A minibinder for a DUF3806 domain-containing protein

The target is a DUF3806 domain-containing protein from Streptosporangiaceae, possibly a single domain of it.

Target sequence: MIRINIEETTMGAKAQQDPPPSDAETAAHMRDLAELFVEHSRADGYSFDWDPAFIHHLDNYCTEFVAAKPSPEVTHSVILSAGAYLGEMIVRTCGWRWVYCTNEKAAAVESPDGVRGYPHNKVAKRIHEGTTHDLEAFFKYAATGEAPRGSAARVTKPSWWRRLRSRS

Starting binder: MRPERFAERWPERILSRISKKEDLEARRRFFALMIDGLENLLDSAEDEEERRALLAFLDEFYRAYMEVVRELRRRR

The predicted pose of the binder on its target:
Amino acid sequence: MIRINIEETTMGAKAQQDPPPSDAETAAHMRDLAELFVEHSRADGYSFDWDPAFIHHLDNYCTEFVAAKPSPEVTHSVILSAGAYLGEMIVRTCGWRWVYCTNEKAAAVESPDGVRGYPHNKVAKRIHEGTTHDLEAFFKYAATGEAPRGSAARVTKPSWWRRLRSRS
Amino acid sequence: MRPERFAERWPERILSRISKKEDLEARRRFFALMIDGLENLLDSAEDEEERRALLAFLDEFYRAYMEVVRELRRRR
């Protein structure tokens, strides 16, 4: 942990006493990040929306993003914002809710039955480990409770419209 | 050329969005949540270059967090 060492200063004590966000505030923050992703992914050549059909485009986005060899700082920013979008879609479409998990120090989405998903971690794995971590499959599991059929082992190609932009 | 399409803009987009929140307590907790997220990514990062970039990004968010904390003290 690179946050302030508790034993060193009064500032460390104050940071330790800072209350965690409530579930409602976590939801508002994650919605804000999800809206940011929708607004600004257009600069990357994508138009996202709140229709569940757009989840397929998130896997394509991640494939093209990785192929562009982004810096680590850009990568982590996309994980945070795209993870928020994935989680917010699960909230809006499947009736799950955002929660703050104190033990994990992380935002998660939780089903009415108490099943938790960690959309930021899922996007991170998709970006770092590849197509075996299919984001659409994760979303469909949240929507139906059924494990996805067929492997996400099929290799996805960069979007043809991304090639169009690379010619400019 | 392709990397510059995804380069620098996302970090600035996130910082700018959080900094627009007028409720200073909400802004502070938003920064804290982002710091938690970045720390989780750092815990799983094995590459030294990636770790160094995460630490720099964390430092930036922590400084922004502390500016909000100082302002809250002044308002007190």

All structures and binding outcomes here come from prediction rather than experiment.

The starting binder is the first template, the best design so far, on which swaps are made. Trial 1 puts proline in place of its Arg5, a loop residue hydrogen-bonded to the backbone of target Asp44. The modelled interaction is essentially unchanged, and the template stays. Proline finds no lasting partner, suggesting that the bond contributes little.

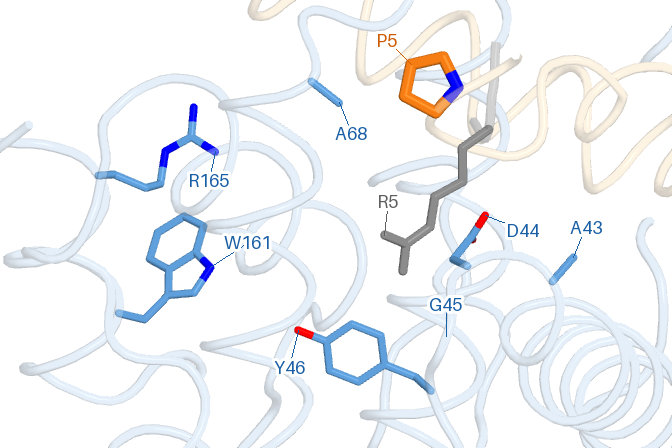
Proline in place of Arg5 near target Asp44 and Tyr46, with the old side chain gray, the new orange and target residues blue. Throughout, dashed lines are the polar contacts of just the one model drawn; the text follows the consensus of the predictions, so the two can differ.

Trial 2 puts tyrosine in place of Pro11, which rests on target Glu73, Val74 and Ser77, and glutamine in place of Asp36, which hydrogen-bonds to target Tyr100 and touches Lys105. The pair is predicted to destabilize the complex and is dropped. No reliable binding arrangement emerges, so contacts cannot show which swap is responsible.

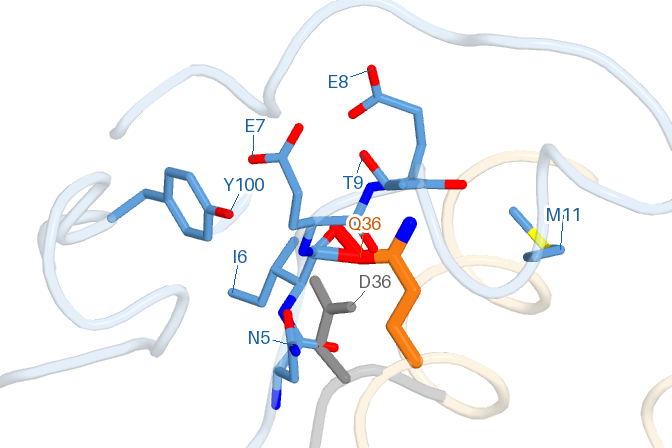
Glutamine in place of Asp36, with target Glu7, Met11 and Tyr100.

Trial 3 has phenylalanine in place of Ala7, which grazes target Val74, and leucine in place of Glu50, which grazes target His76 and His128. Predicted binding holds level, and neither is kept. The binder shifts, with leucine meeting target His76 and the new ring meeting target Tyr46, Tyr61, Glu64, Phe65 and Ala68. Binder Phe6 loses much of that patch, so one ring may merely displace another.

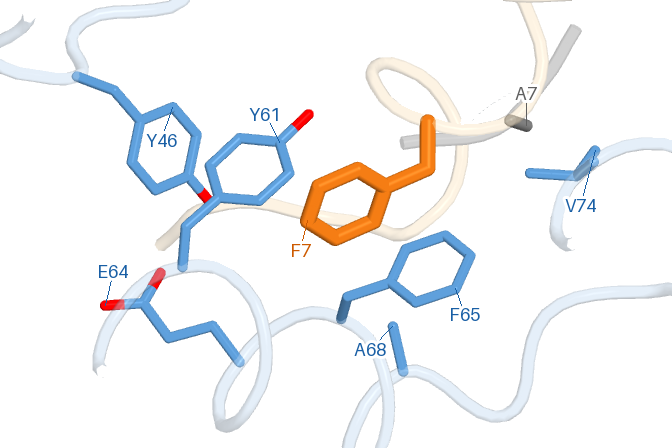
Phenylalanine in place of Ala7, with target Tyr46, Tyr61 and Phe65.

Trial 4 puts tyrosine in place of Arg17, which forms salt bridges with target Asp32, Glu35 and Glu39, and lysine in place of Leu55, which has no regular partner. This design is expected to be a stronger binder and becomes the template. Tyrosine keeps the arginine's packing against target Asp32 and Leu36, lysine pairs with target Glu7, and binder Arg13 pairs with target Asp44. The new salt bridges may help, though neither swap is isolated.

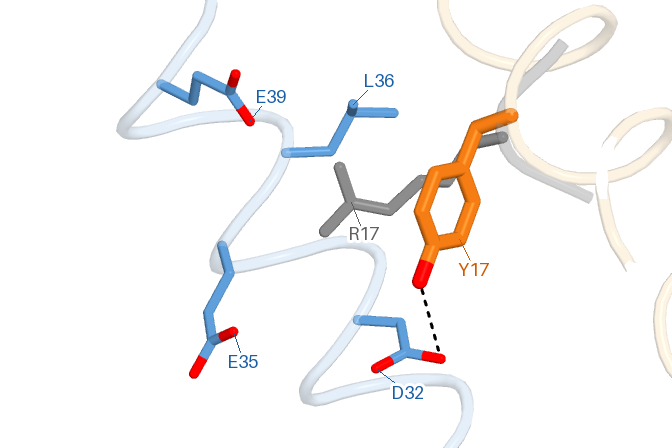
Tyrosine in place of Arg17, with target Asp32, Glu35, Leu36 and Glu39.

Trial 5 has aspartate in place of Glu39, marginally touching target Met11 and Lys105, and leucine in place of Phe57, which covers target Glu73, His76 and Ser77. A large predicted loss follows, and the template stands. Aspartate gains a salt bridge to target Lys105, while leucine hardly reaches the ring's former partners. Binder Arg28 and Ala32 lose packing against target Asp18, so the cost may be spread across the interface.

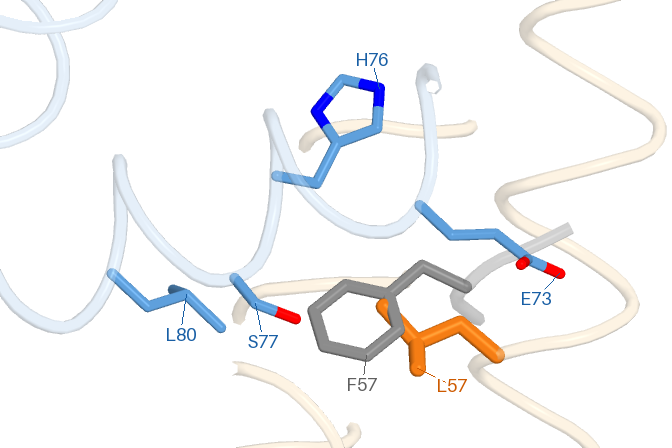
Leucine in place of Phe57, with target Glu73, His76, Ser77 and Leu80.

Trial 6 puts tyrosine in place of Phe6, a loop residue lying against target Asp44, Tyr46, Tyr61 and Phe65. The design is about equal by the score and is not adopted. Tyrosine only brushes target Asp44, which suggests that this ring's aromatic contacts are dispensable.

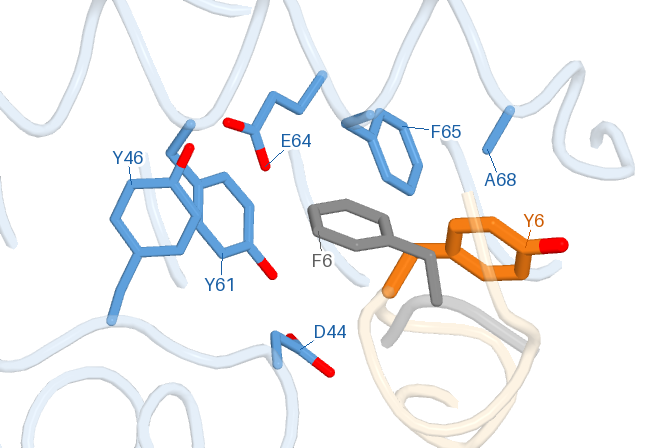
Tyrosine in place of Phe6, with target Asp44, Tyr46, Tyr61 and Phe65.

Trial 7 brings histidine in place of Glu8, which skims target Val74, and leucine in place of Ile35, which leans on target Lys14. The modelled interaction gets much weaker, and both are discarded. Each new residue keeps the old contact, leaving the result unexplained locally. Farther off, binder Trp10 loses target Ser81, and binder Arg13 loses its salt bridge to target Asp44.

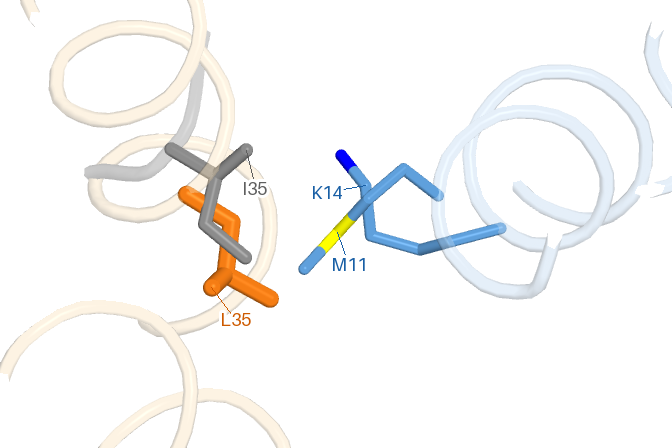
Leucine in place of Ile35, with target Met11 and Lys14.

Trial 8 puts alanine in place of Phe6, on the target's aromatic patch, and tyrosine in place of Ile14, which meets target Leu33 and Ser77 from the first helix. The design is far inferior by the score and is set aside. Its placement on the target is uncertain. Tyrosine may be too bulky for the isoleucine's space, although the alanine could also contribute.

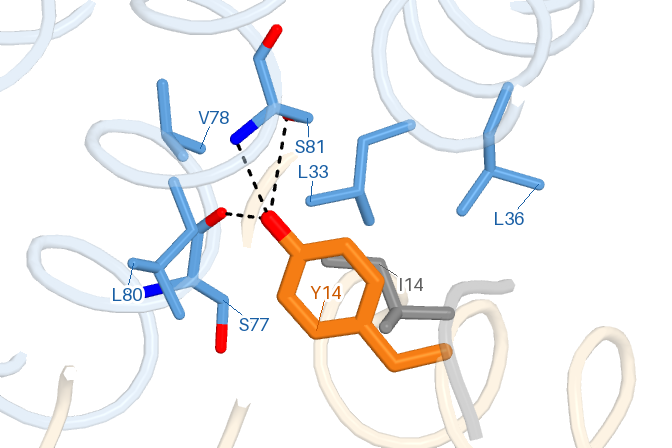
Tyrosine in place of Ile14, with target Leu33, Leu36, Ser77 and Leu80.

Trial 9 has proline in place of Glu39, a second-helix residue in slight contact with target Met11 and Lys105. The swap is predicted to destabilize the complex greatly and is rejected. No dependable docking is found. Proline lacks the backbone hydrogen that helical bonding needs, so it probably distorts this helix.

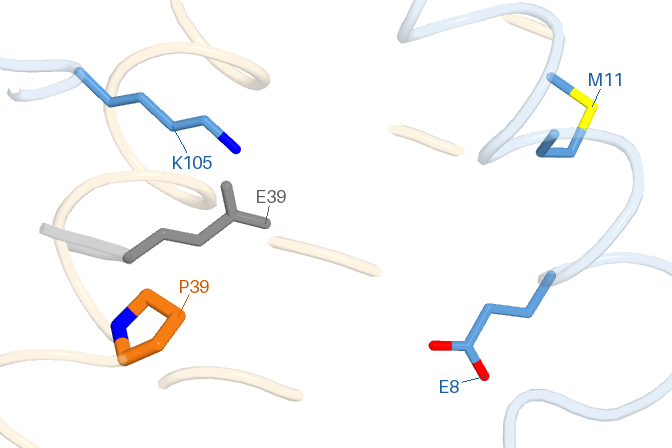
Proline in place of Glu39, with target Glu8, Met11 and Lys105.

Trial 10 puts methionine in place of Arg29, which forms salt bridges with target Asp18 and Glu25, and valine in place of Tyr62, which touches target Thr10. A much weaker binder is expected, so the template remains. The new contacts cannot be assigned with confidence. Lost charge pairing, or the smaller and less helix-friendly valine, could be responsible.

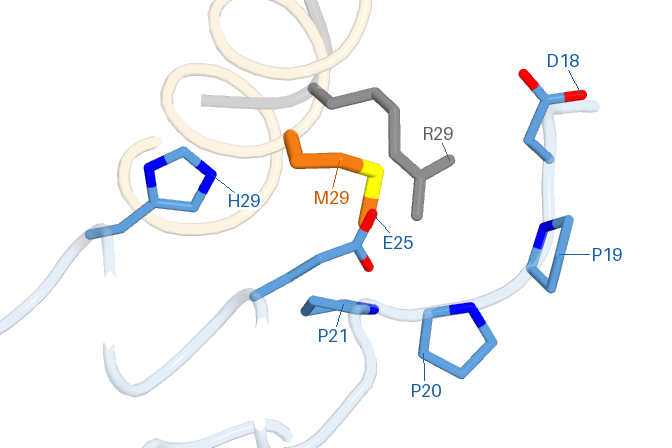
Methionine in place of Arg29, with target Asp18, Pro19 and Glu25.

Trial 11 sets leucine in place of Arg28, a salt-bridge partner of target Asp18. The result is a predicted loss, and arginine stays. Leucine scarcely reaches that aspartate, and binder Ile35 and Asp36 lose interactions with target Lys14. The charge pair probably helps hold the second helix in position.

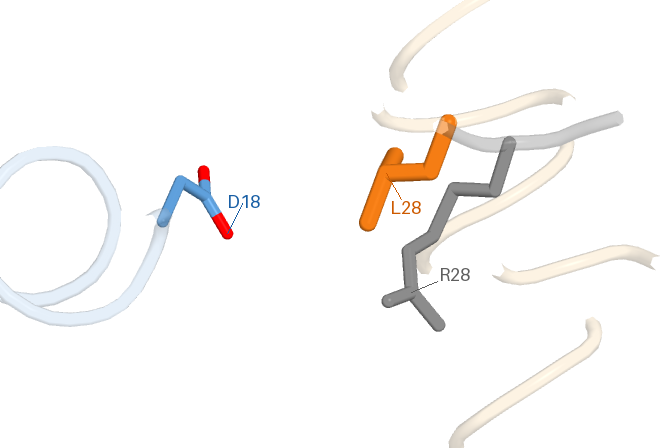
Leucine in place of Arg28, with target Asp18.

Trial 12 has glutamate in place of Ala32, tucked against target Lys14 and Asp18, and arginine in place of Asn40, hydrogen-bonded to the backbone of target Glu104. The modelled interaction gets far weaker, and neither is retained. Without a trustworthy structure, one can only suspect crowding or repulsion, since the swaps would put an acid near target Asp18 and a base near target Lys105.

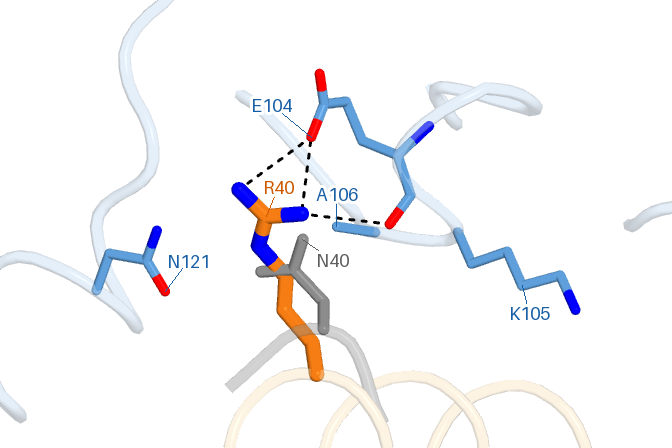
Arginine in place of Asn40, with target Glu104, Lys105, Ala106 and Asn121.

Trial 13 puts asparagine in place of Asp36, which in this template pairs with target Lys14 and hydrogen-bonds to target Tyr100. Inferior by the score, the swap is dropped. The binder shifts, and asparagine loses both links, merely grazing target Ala15. Because the two side chains are similar in size, the negative charge likely matters, which also fits the trial containing glutamine here.

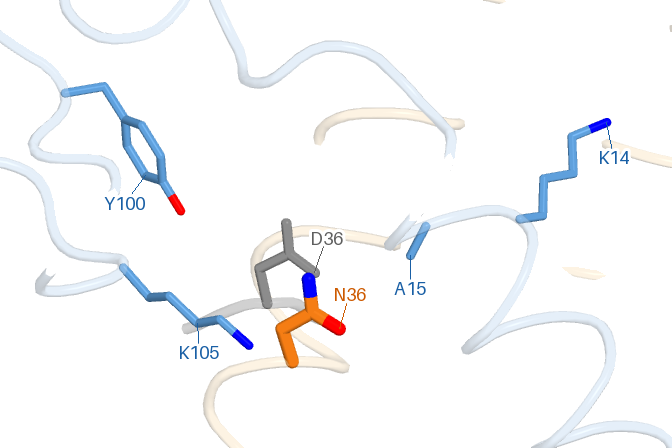
Asparagine in place of Asp36, with target Lys14, Ala15, Tyr100 and Lys105.

Trial 14 has serine in place of Glu50, at the fringe of target His76 and His128. There is no appreciable predicted change, and the template is kept. Serine lies against target Pro72 instead. Together with the earlier leucine, this suggests a tolerant position.

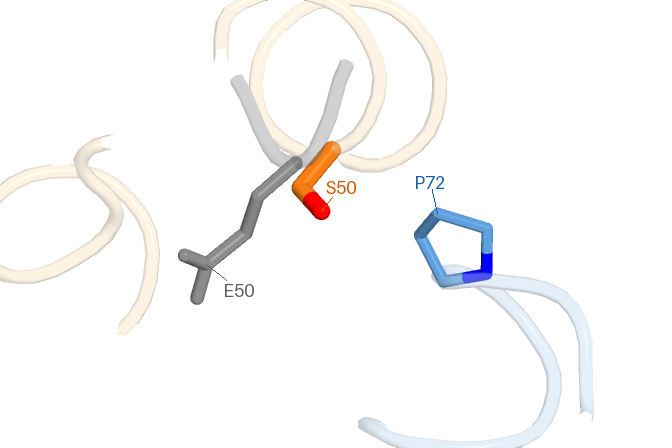
Serine in place of Glu50 near target Pro72, with the old binder overlaid on the new pose.

Trial 15 puts glutamate in place of Arg51, which has no consistent target contact, and leucine in place of Ala53, which touches target Pro72. The design is expected to be a weaker binder and goes no further. Leucine keeps that contact and glutamate gains none, but binder Phe57 leaves target His76 and Ser77, and binder Asp59 nears target Glu7. Repulsion between those acids may contribute.

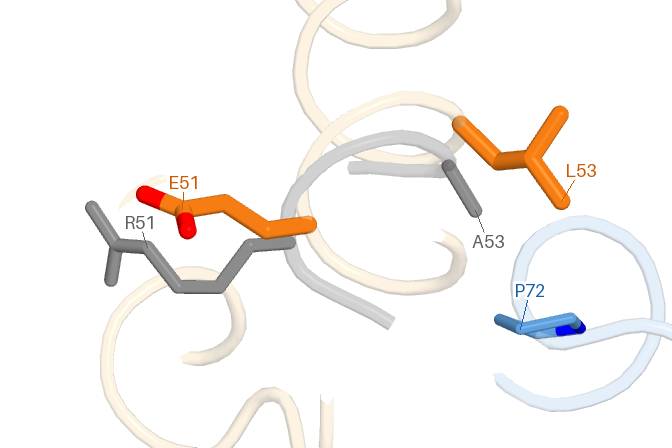
Leucine in place of Ala53 and glutamate in place of Arg51, with target Pro72 and the old binder overlaid on the new pose.

Trial 16 brings asparagine in place of Tyr17, which rests on target Asp32 and Leu36, and methionine in place of Gly37, which just brushes target Lys105. The predicted gain is large, and this becomes the template. Asparagine hydrogen-bonds to target Asp32 and still touches Leu36, while methionine reaches target Met30, Leu80 and His120. Filling that largely nonpolar space and removing a glycine from a helix are plausible benefits, but the credit cannot be divided between the swaps.

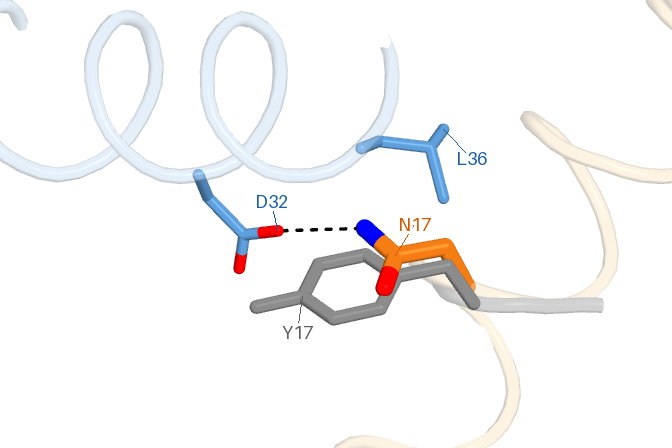
Asparagine in place of Tyr17, with target Asp32 and Leu36.

Trial 17 puts leucine in place of Phe57, now lying on target His76 and Ser77. The swap is predicted to stabilize the complex and enters the template. Leucine meets target Glu73, binder Ile14 trades target Leu80 for Leu33, and binder Leu41 gains target Leu80, although binder Asn17 loses its hydrogen bond. The smaller side chain may let the helices settle better. The predicted loss in trial 5 may therefore reflect the accompanying aspartate or the different template.

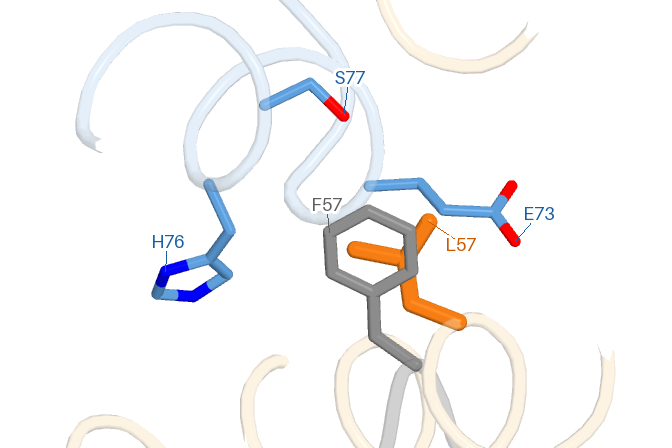
Leucine in place of Phe57, with target Glu73, His76 and Ser77.

The best design carries Asn17, Met37, Lys55 and Leu57, and is expected to be a far stronger binder than the start, with a confidently modelled interface.

Final binder: MRPERFAERWPERILSNISKKEDLEARRRFFALMIDMLENLLDSAEDEEERRALKALLDEFYRAYMEVVRELRRRR

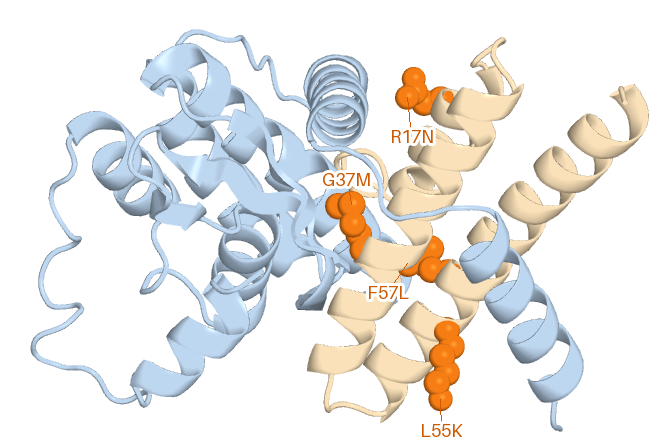
The final complex, with the target pale blue, the binder pale orange and side chains that differ from the start as orange spheres.

The predictions favor a nonpolar center, with binder Trp10, Ile14, Phe30, Leu33, Met34 and Met37 covering the target helices around Met30, Leu33, Leu36 and Leu80. Most of these binder residues were never varied, so their role is inferred from contacts. Methionine at binder position 37 is favored together with asparagine at 17, and in that setting leucine suits 57. Lys55 arrives in a favorable pair but has no steady target contact in the final model.

Around the center, the predictions favor complementary charges: binder Arg28 against target Asp18, binder Asp36 against target Lys14 and, less certainly, binder Arg29 against target Asp18 and Glu25. Binder positions 5 and 50 appear tolerant, and 6 accepts tyrosine. The predictions argue against neutralizing those salt bridges or putting proline at 39 in the second helix, and paired swaps suggest caution with bulky or charged replacements at binder positions 14, 32 and 40.